# Designing a minibinder against a rhodanese domain-containing protein

The target is a rhodanese domain-containing protein from Mucoromycotina.

Target sequence: MSYAAPYIESDQLVTLVRDKTKVPGKDYVVIDVRDKDYYGGNIPGAINVPANQMLDRVNDLIEEYKAVPQVYFHCALSQQRGPKAARIYNEVRHLTGEKDVQKVMVLRGGFEGWHARYHKEKDLIENHVPSVWGIFEEDDQEQDEENPYLAGIPKTE

Starting binder: MLDIDKLNKFQALRLYDYLYYYLYYPDYFKDNPYLQKRFKKLFKKLKKTKDSLEELKKKVEKLFQ

Here is the predicted structure of the unmutated complex.
């Protein structure tokens, strides 16, 4: 039996985060398992459970969020720590007899993917520290040659 | 060119993670255009990506002791 949680994409999760009628921790919960790489910003309303604390905290997390219909795990890139944490959560939840109706998923791309896509929308990043991200950003004005709307703009002087 | 020596510890950590997964797990990024665009621009700032990864690993280990 596999306890691996499926991936979902950031543009699916973002609809919940943008929806002011949805309450993080009640209607859905985002569990961010980053540790030393957590600094610099997080998804609004996410809780931070460093991956090395997951085994110690998993029973409390299951109890606290058992009525929450959707749970999203992620780390920086969701390749190792995030999927592992979700697998632990699923396995312990199954072994403790909890009903298997809660949807437990992994955010593909993690927070790095979220930031890469959504960093220009201030409401989609909590606790943002721009200096941490400056080495990945080009000039704030990207060259417009890759913008199809502006590709036809005349070069006339 | 990106100067690895001038990165603070959080910048170095983040760059290390990006380079590590790009070099050893490139299929993970192929379907994410936002990460691909960010990585494409970052790659233009680094002349030797593998040497940069080893340099970043040592820097992160030192700074997070």
């Amino acid at each position: 039996m596999s306890y691996a949680a499926p991936y979902i994409e950031s543009d699916q999760l973002v609809t919940l985060v943008r929806d002011k009628t949805k309450v993080p921790g009640k209607d859905y919960v985002v569990i961010d398992v980053r540790d030393k790489d957590y600094y610099g910003g997080n998804i609004p309303g996410a809780i931070n459970v460093p991956a090395n604390q997951m085994l110690d905290r998993v029973n409390d997390l299951i109890e606290e969020y058992k009525a929450v219909p959707q749970v999203y795990f992620h780390c920086a890139l969701s390749q190792q720590r995030g999927p592992k944490a979700a697998r632990i959560y699923n396995e312990v939840r199954h072994l403790t007899g909890e009903k298997d109706v809660q949807k437990v998923m992994v955010l593909r791309g993690g927070f790095e993917g979220w930031h890469a896509r959504y960093h220009k929308e201030k409401d989609l990043i909590e606790n943002h520290v721009p200096s941490v991200w400056g080495i990945f950003e080009e000039d704030d004005q990207e060259q417009d040659e890759e913008n199809p709307y502006l590709a036809g703009i005349p070069k006339t002087e | 060119m990106l100067d690895i020596d001038k990165l603070n510890k959080f910048q170095a950590l983040r760059l290390y993670d990006y380079l590590y997964y790009y070099l050893y797990y490139p299929d993970y990024f192929k379907d994410n255009p936002y990460l691909q665009k960010r990585f494409k621009k970052l790659f233009k700032k680094l002349k030797k990506t593998k040497d940069s990864l080893e340099e970043l690993k040592k820097k992160v280990e030192k700074l997070f002791q």

All structures and binding effects here come from computation rather than measurement.

## 1. D31R, Q36K, F39A

Incorporating D31R, Q36K and F39A is predicted to boost affinity. In helix 2, R31 reaches target R108 despite their like charges, whereas D31 has no stable partner. Positions 36 and 39 make no lasting contact before or after. The binder shifts, letting its Y28 and N32 hydrogen-bond to the target backbone at L77 and G109, which may explain the gain. This candidate becomes the current lead, though no single substitution can be credited.

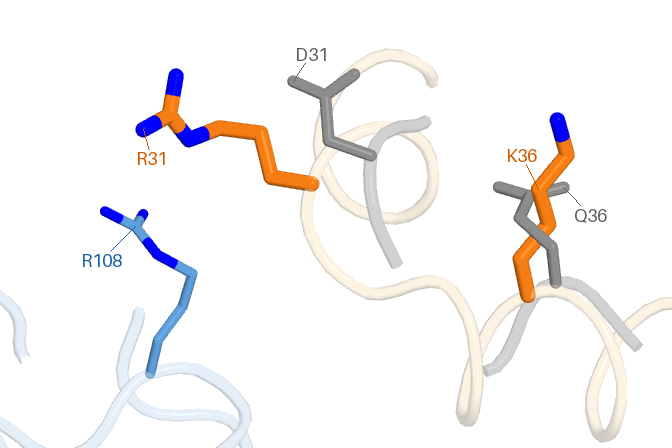
D31R and Q36K with target R108, showing old side chains in gray, new ones in orange and the target in blue. Throughout, dashed lines are the polar contacts of just the one model drawn; only those that persist from model to model count as bonds in the text.

## 2. Y21K

Compared with the current lead, the binder carrying Y21K shows a predicted loss of affinity. Both side chains reach from helix 1 to target L77 and Q79, but a flexible lysine probably covers them less well than a ring. Binder N32 also loses its bond to target G109.

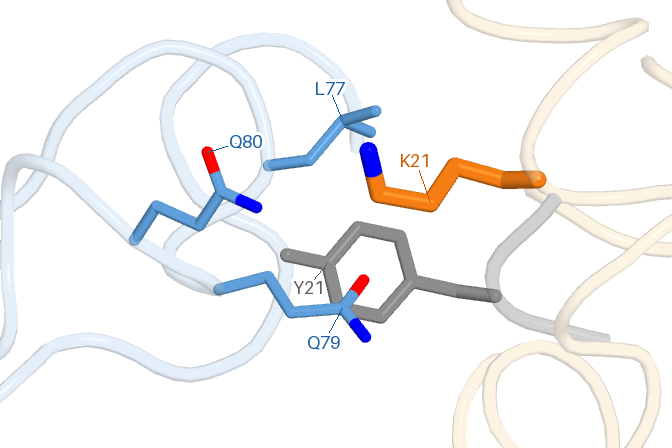
Y21K beside target L77, Q79 and Q80.

## 3. F10A, Y28F, Y34K

Together, F10A, Y28F and Y34K make the design bind worse in the model. Each gives something up: A10 no longer reaches target Y39, F28 lacks the hydroxyl that bonds to the target's L77 backbone, and K34 leaves target A116. Any of these could contribute.

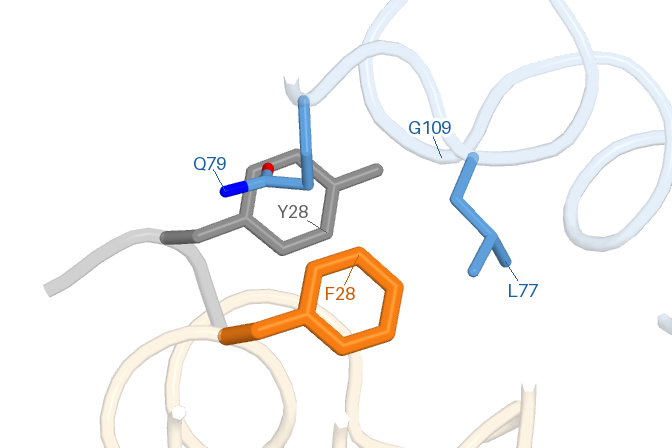
Y28F with target L77, Q79 and G109.

## 4. Y22I

If Y22I goes ahead, the current lead is expected to be outperformed. Neither residue at this helix 1 position holds a target contact, and binder R14 merely trades target V132 for I135, so the contacts don't explain the gain. Y22I is carried forward.

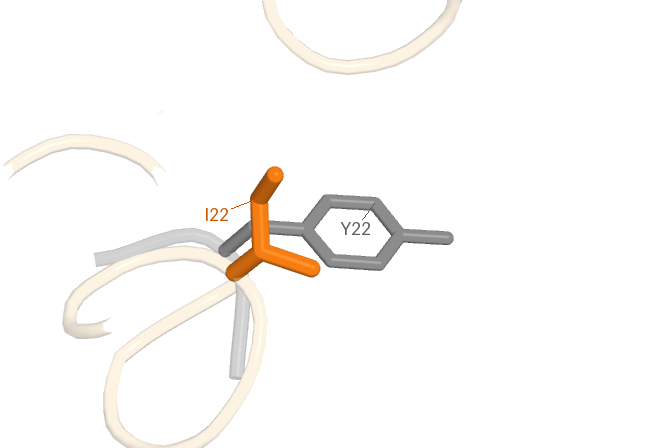
Y22I, with no target residue near enough to draw.

## 5. R38D

Against the current lead, the R38D variant loses heavily on predicted affinity. In helix 3, R38 hydrogen-bonds to target H115 and lies against H115, A116 and F136. With aspartate, the binder cannot be placed reliably. A short acid probably lacks the reach and may be repelled by nearby target glutamates.

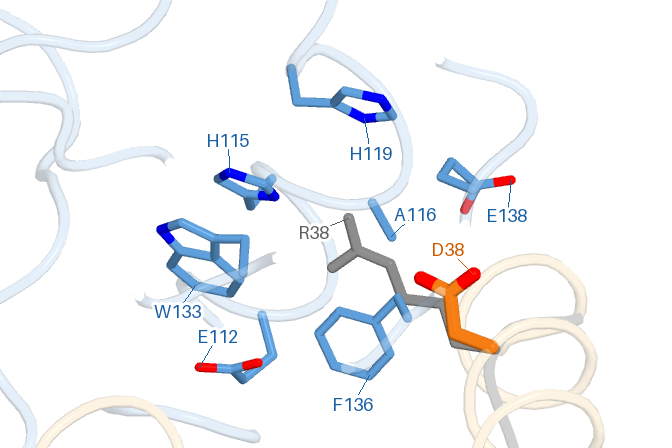
R38D laid onto the earlier pose, among target E112, H115, A116, F136 and E138.

## 6. L2V, R14H, L35T

Introducing L2V, R14H and L35T leaves computed affinity about the same, so the current lead stays. H14 replaces arginine's salt bridge to target E112 with a hydrogen bond, keeping W133 but not I135 or F136. T35 retains target E112 while leaving G109 and G113, and V2 drops a marginal contact. Smaller residues that still engage E112 appear tolerable.

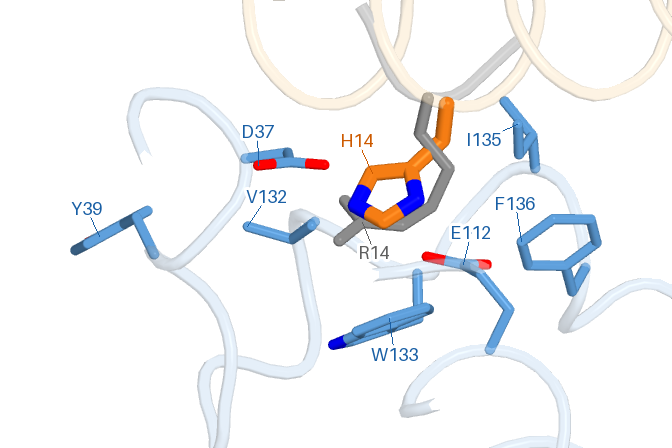
R14H with target E112, W133, I135 and F136.

## 7. D3L, L7F, R38K

The candidate carrying D3L, L7F and R38K shows lower predicted affinity than the current lead. Position 3 stays unengaged, F7 leans more fully on target I135, and the pose shifts. K38 bonds to the target's F136 backbone but abandons H115 and A116, suggesting that positive charge alone cannot replace arginine.

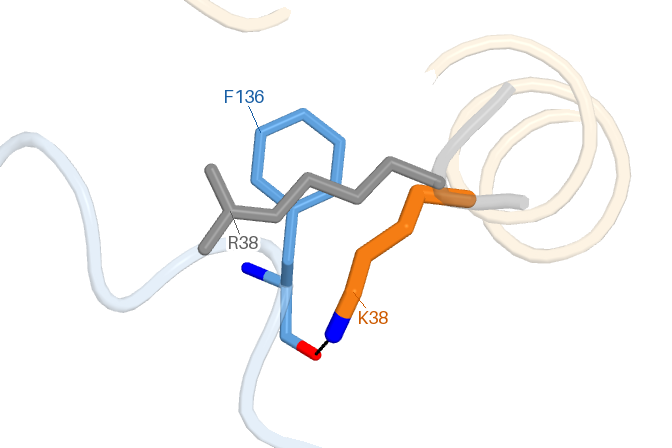
R38K beside target F136.

## 8. R31D, N32T, L35W

Combining R31D, N32T and L35W makes modelled binding far worse. D31 gains a salt bridge to target R108 and a hydrogen bond to Q79. However, T32 loses the bond to target G109, and W35 finds no stable contact where leucine nestles against target G109, E112 and G113. The binder shifts, perhaps because tryptophan is too bulky.

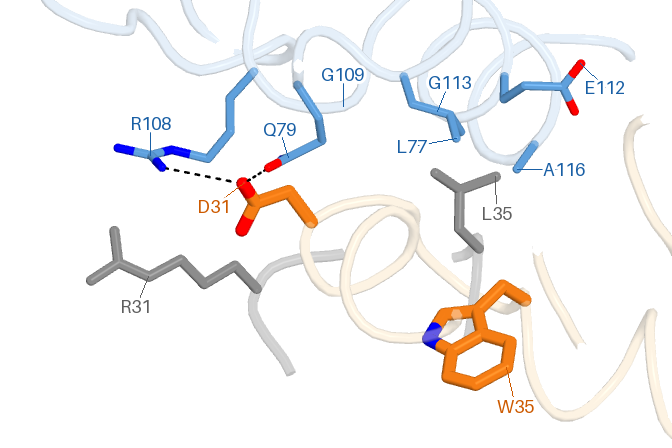
L35W and R31D with target Q79, R108, G109, E112 and G113.

## 9. L35K

If L35K goes ahead, the current lead remains by far the better predicted binder. The variant has no dependable pose. Leucine covers target G109 and G113, where the absence of side chains lets helix 3 approach closely. Burying a charge there is probably costly, even beside target E112.

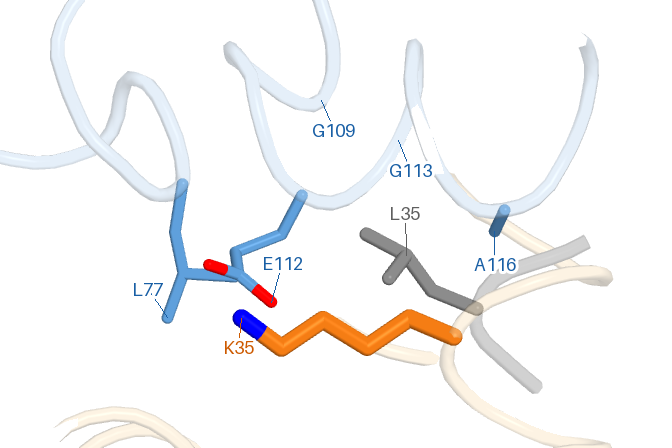
L35K laid onto the earlier pose, with target L77, G109, E112, G113 and A116.

## 10. Y34H, L42V, L46M

The Y34H, L42V and L46M variant roughly ties with the current lead on predicted affinity and is not kept. Helix 3 largely preserves its roles: H34 loses target A116 but still hydrogen-bonds to R117, V42 still meets target F136, and position 46 remains unengaged.

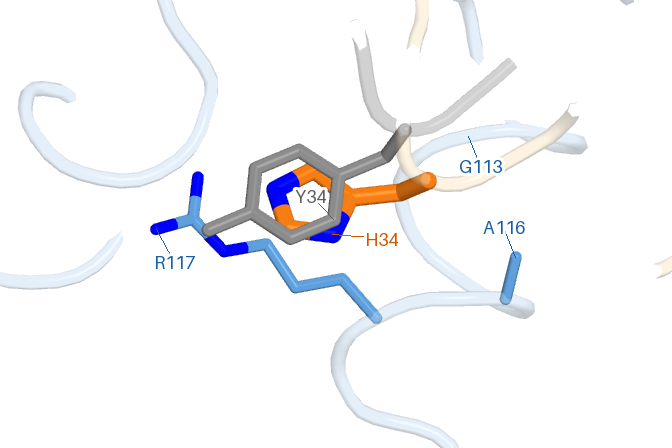
Y34H with target G113, A116 and R117.

## 11. D3Y, Y34D, L35R

Incorporating D3Y, Y34D and L35R is predicted to reduce affinity sharply. Y3 finds no partner, while D34 leaves target A116 and forms a salt bridge with R117. R35 lies against target L77, E112 and G113, and binder Y18 loses its hold on E112. A long, charged residue at 35 again looks disruptive, though it isn't isolated here.

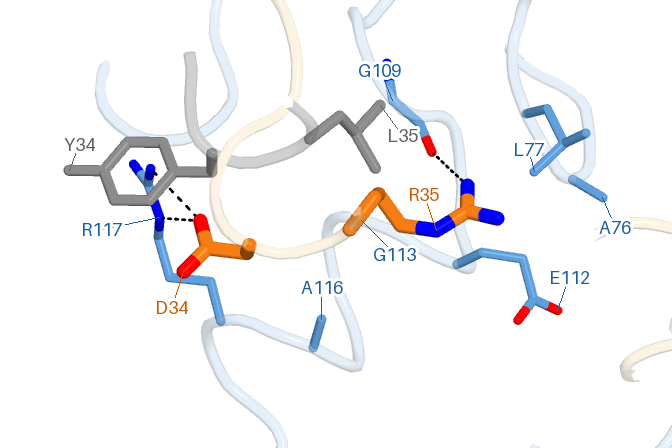
L35R and Y34D with target L77, E112, G113, A116 and R117.

## 12. Q11Y

Relative to the current lead, the Q11Y binder shows a drop in computed affinity. In helix 1, glutamine hydrogen-bonds to the target's S131 backbone and touches V132 and I135. Tyrosine sits against target G134 and I135 instead, suggesting that its ring doesn't fit the original spot.

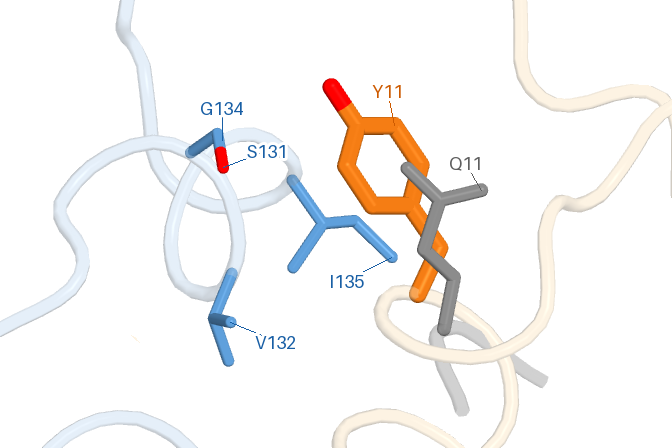
Q11Y with target S131, V132, G134 and I135.

## 13. Q11F

Q11F makes the design a weaker predicted binder. Phenylalanine keeps target V132 and I135 but cannot bond to S131. Binder F10 also loses target V132, and binder R14 loses target I135 and F136, so the ring may be crowding its neighbors.

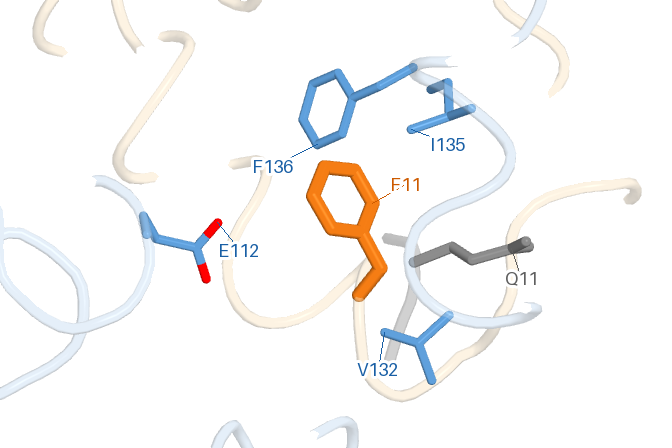
Q11F with target E112, V132, I135 and F136.

## 14. F10P, R14P, R31K

If F10P, R14P and R31K go in, the current lead is expected to bind far better than the result. P10 loses target V132, P14 forfeits the salt bridge to target E112, and K31 stops resting on target R108 while staying near its charge. Binder Y18 also releases E112. Prolines lack a backbone amide hydrogen and probably distort helix 1.

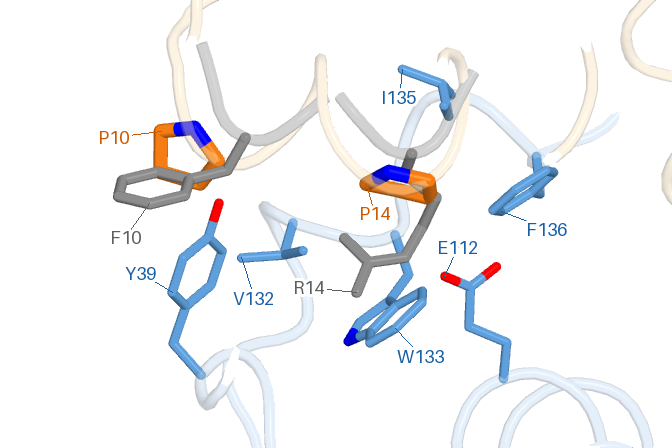
R14P and F10P with target Y39, E112, V132 and W133.

## 15. M1V, R38F

Against the current lead, the M1V and R38F variant loses on modelled affinity. V1 only grazes target D139. F38 preserves arginine's packing and adds target H119, but cannot hydrogen-bond to H115, while binder R14 loses packing against target E112, I135 and F136. Bulk alone seems insufficient at 38.

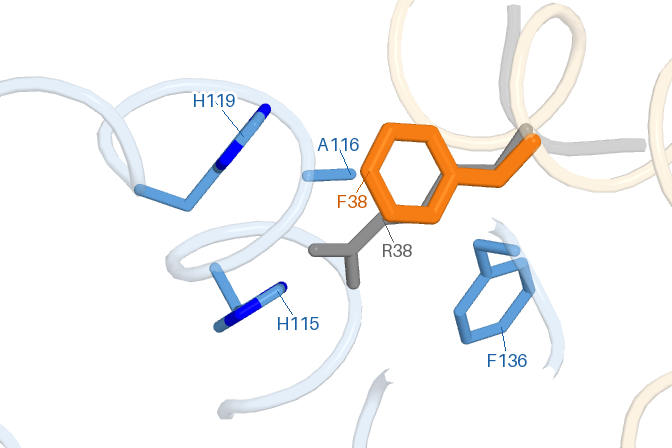
R38F with target H115, A116, H119 and F136.

## 16. L13F, L42A, K45E

Adding L13F, L42A and K45E is predicted to cut affinity substantially. F13 meets target K36 and D37, as leucine does. A42 scarcely reaches target F136, E45 loses lysine's bond to the target's I135 backbone, and binder K41 loses its salt bridge to target E138. The pose shifts, plausibly because this end of helix 3 loosens.

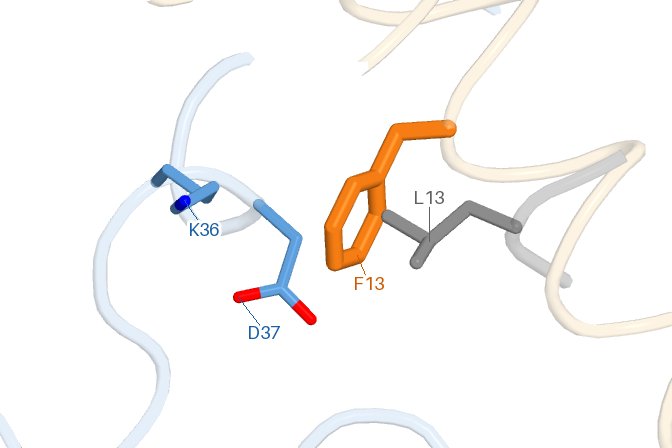
L13F beside target K36 and D37.

## 17. L13H, Y21V

Compared with the current lead, the candidate with L13H and Y21V shows weaker predicted binding. H13 keeps target K36 and D37, and V21 keeps target L77 and Q79. Yet the binder moves, and its Q11 disengages from target S131 and V132. As with Y21K, losing the ring may matter, although L13H could share the blame.

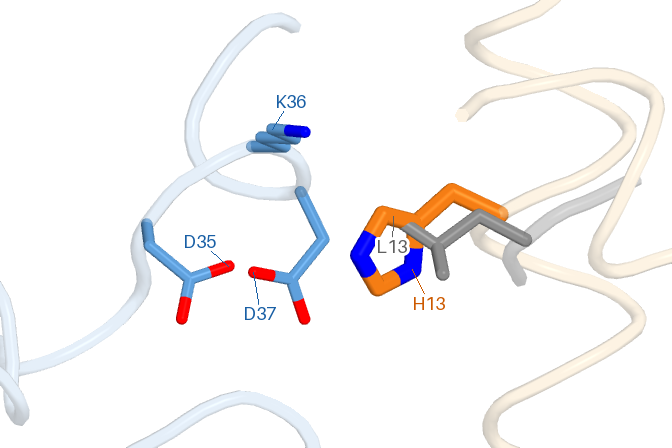
L13H with target D35, K36 and D37.

## 18. Q11V, Y34H

Q11V with Y34H makes the design bind better in the model. V11 gives up the bond to target S131 but keeps V132 and I135, a nonpolar patch that plausibly suits a compact hydrophobe. H34 retains target A116 and R117 without tyrosine's hydrogen bond. Binder R14 gains a bond to the target's Y39 backbone, and binder D17 reaches target L77. Neither substitution is tested alone, and both join the current lead.

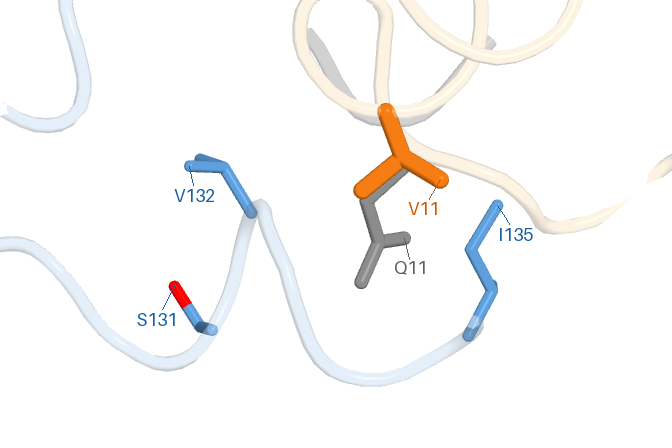
Q11V with target S131, V132 and I135.

## 19. D17R

If D17R goes ahead, the current lead remains the stronger predicted binder. In helix 1, arginine turns a like-charge pairing with target D37 into a salt bridge, but it leaves target L77 and approaches the target's positive R81. The pose shifts and binder R14 loses its bond to target Y39, costs that apparently outweigh the bridge.

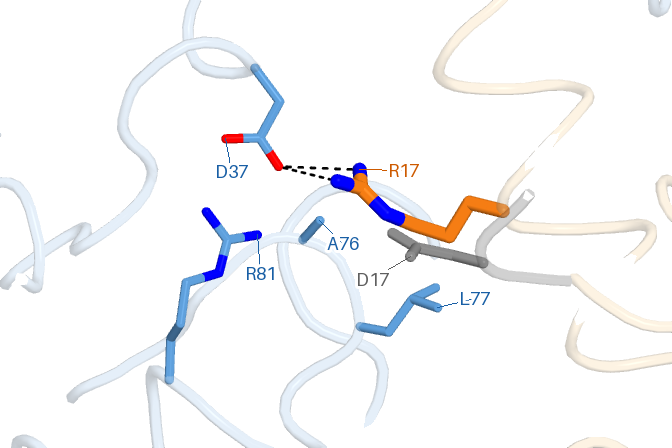
D17R with target D37, A76, L77 and R81.

## What this target wants

The best design is candidate 18, carrying Q11V, Y22I, D31R, Y34H, Q36K and F39A. It is predicted to bind far better than the start, with a confidently modelled interface.

Final binder: MLDIDKLNKFVALRLYDYLYYILYYPDYFKRNPHLKKRAKKLFKKLKKTKDSLEELKKKVEKLFQ

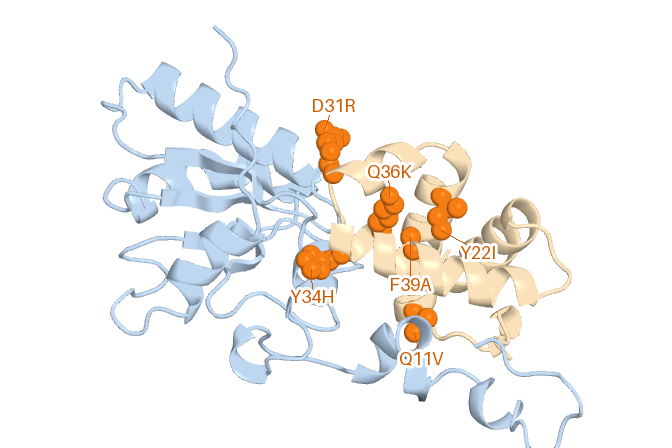
The final complex, with the target pale blue, the binder pale orange and side chains that differ from the start as orange spheres.

The predictions most clearly favor keeping two helix 3 anchors: a modest, uncharged side chain such as L35 against target E112 and G113, and R38, which both covers and hydrogen-bonds to target H115. Farther along, they accept tyrosine or histidine at binder position 34 and leucine or valine at 42, with K45 reaching the target backbone.

On helix 1, they favor a compact hydrophobe at 11, tyrosine at 21, and hydrogen-bond donors at 14 and 18 facing target E112. Binder F10's packing and the bonds from Y28 and N32 to the target backbone also look worth preserving, though these residues change only in combinations.

The predictions argue against aromatics at 11, long charged or bulky residues at 35, an acid at 38 and prolines in helix 1. They also discourage chasing salt bridges at the expense of existing contacts, since the candidates that gain one at binder position 17, 31 or 34 all lose predicted affinity.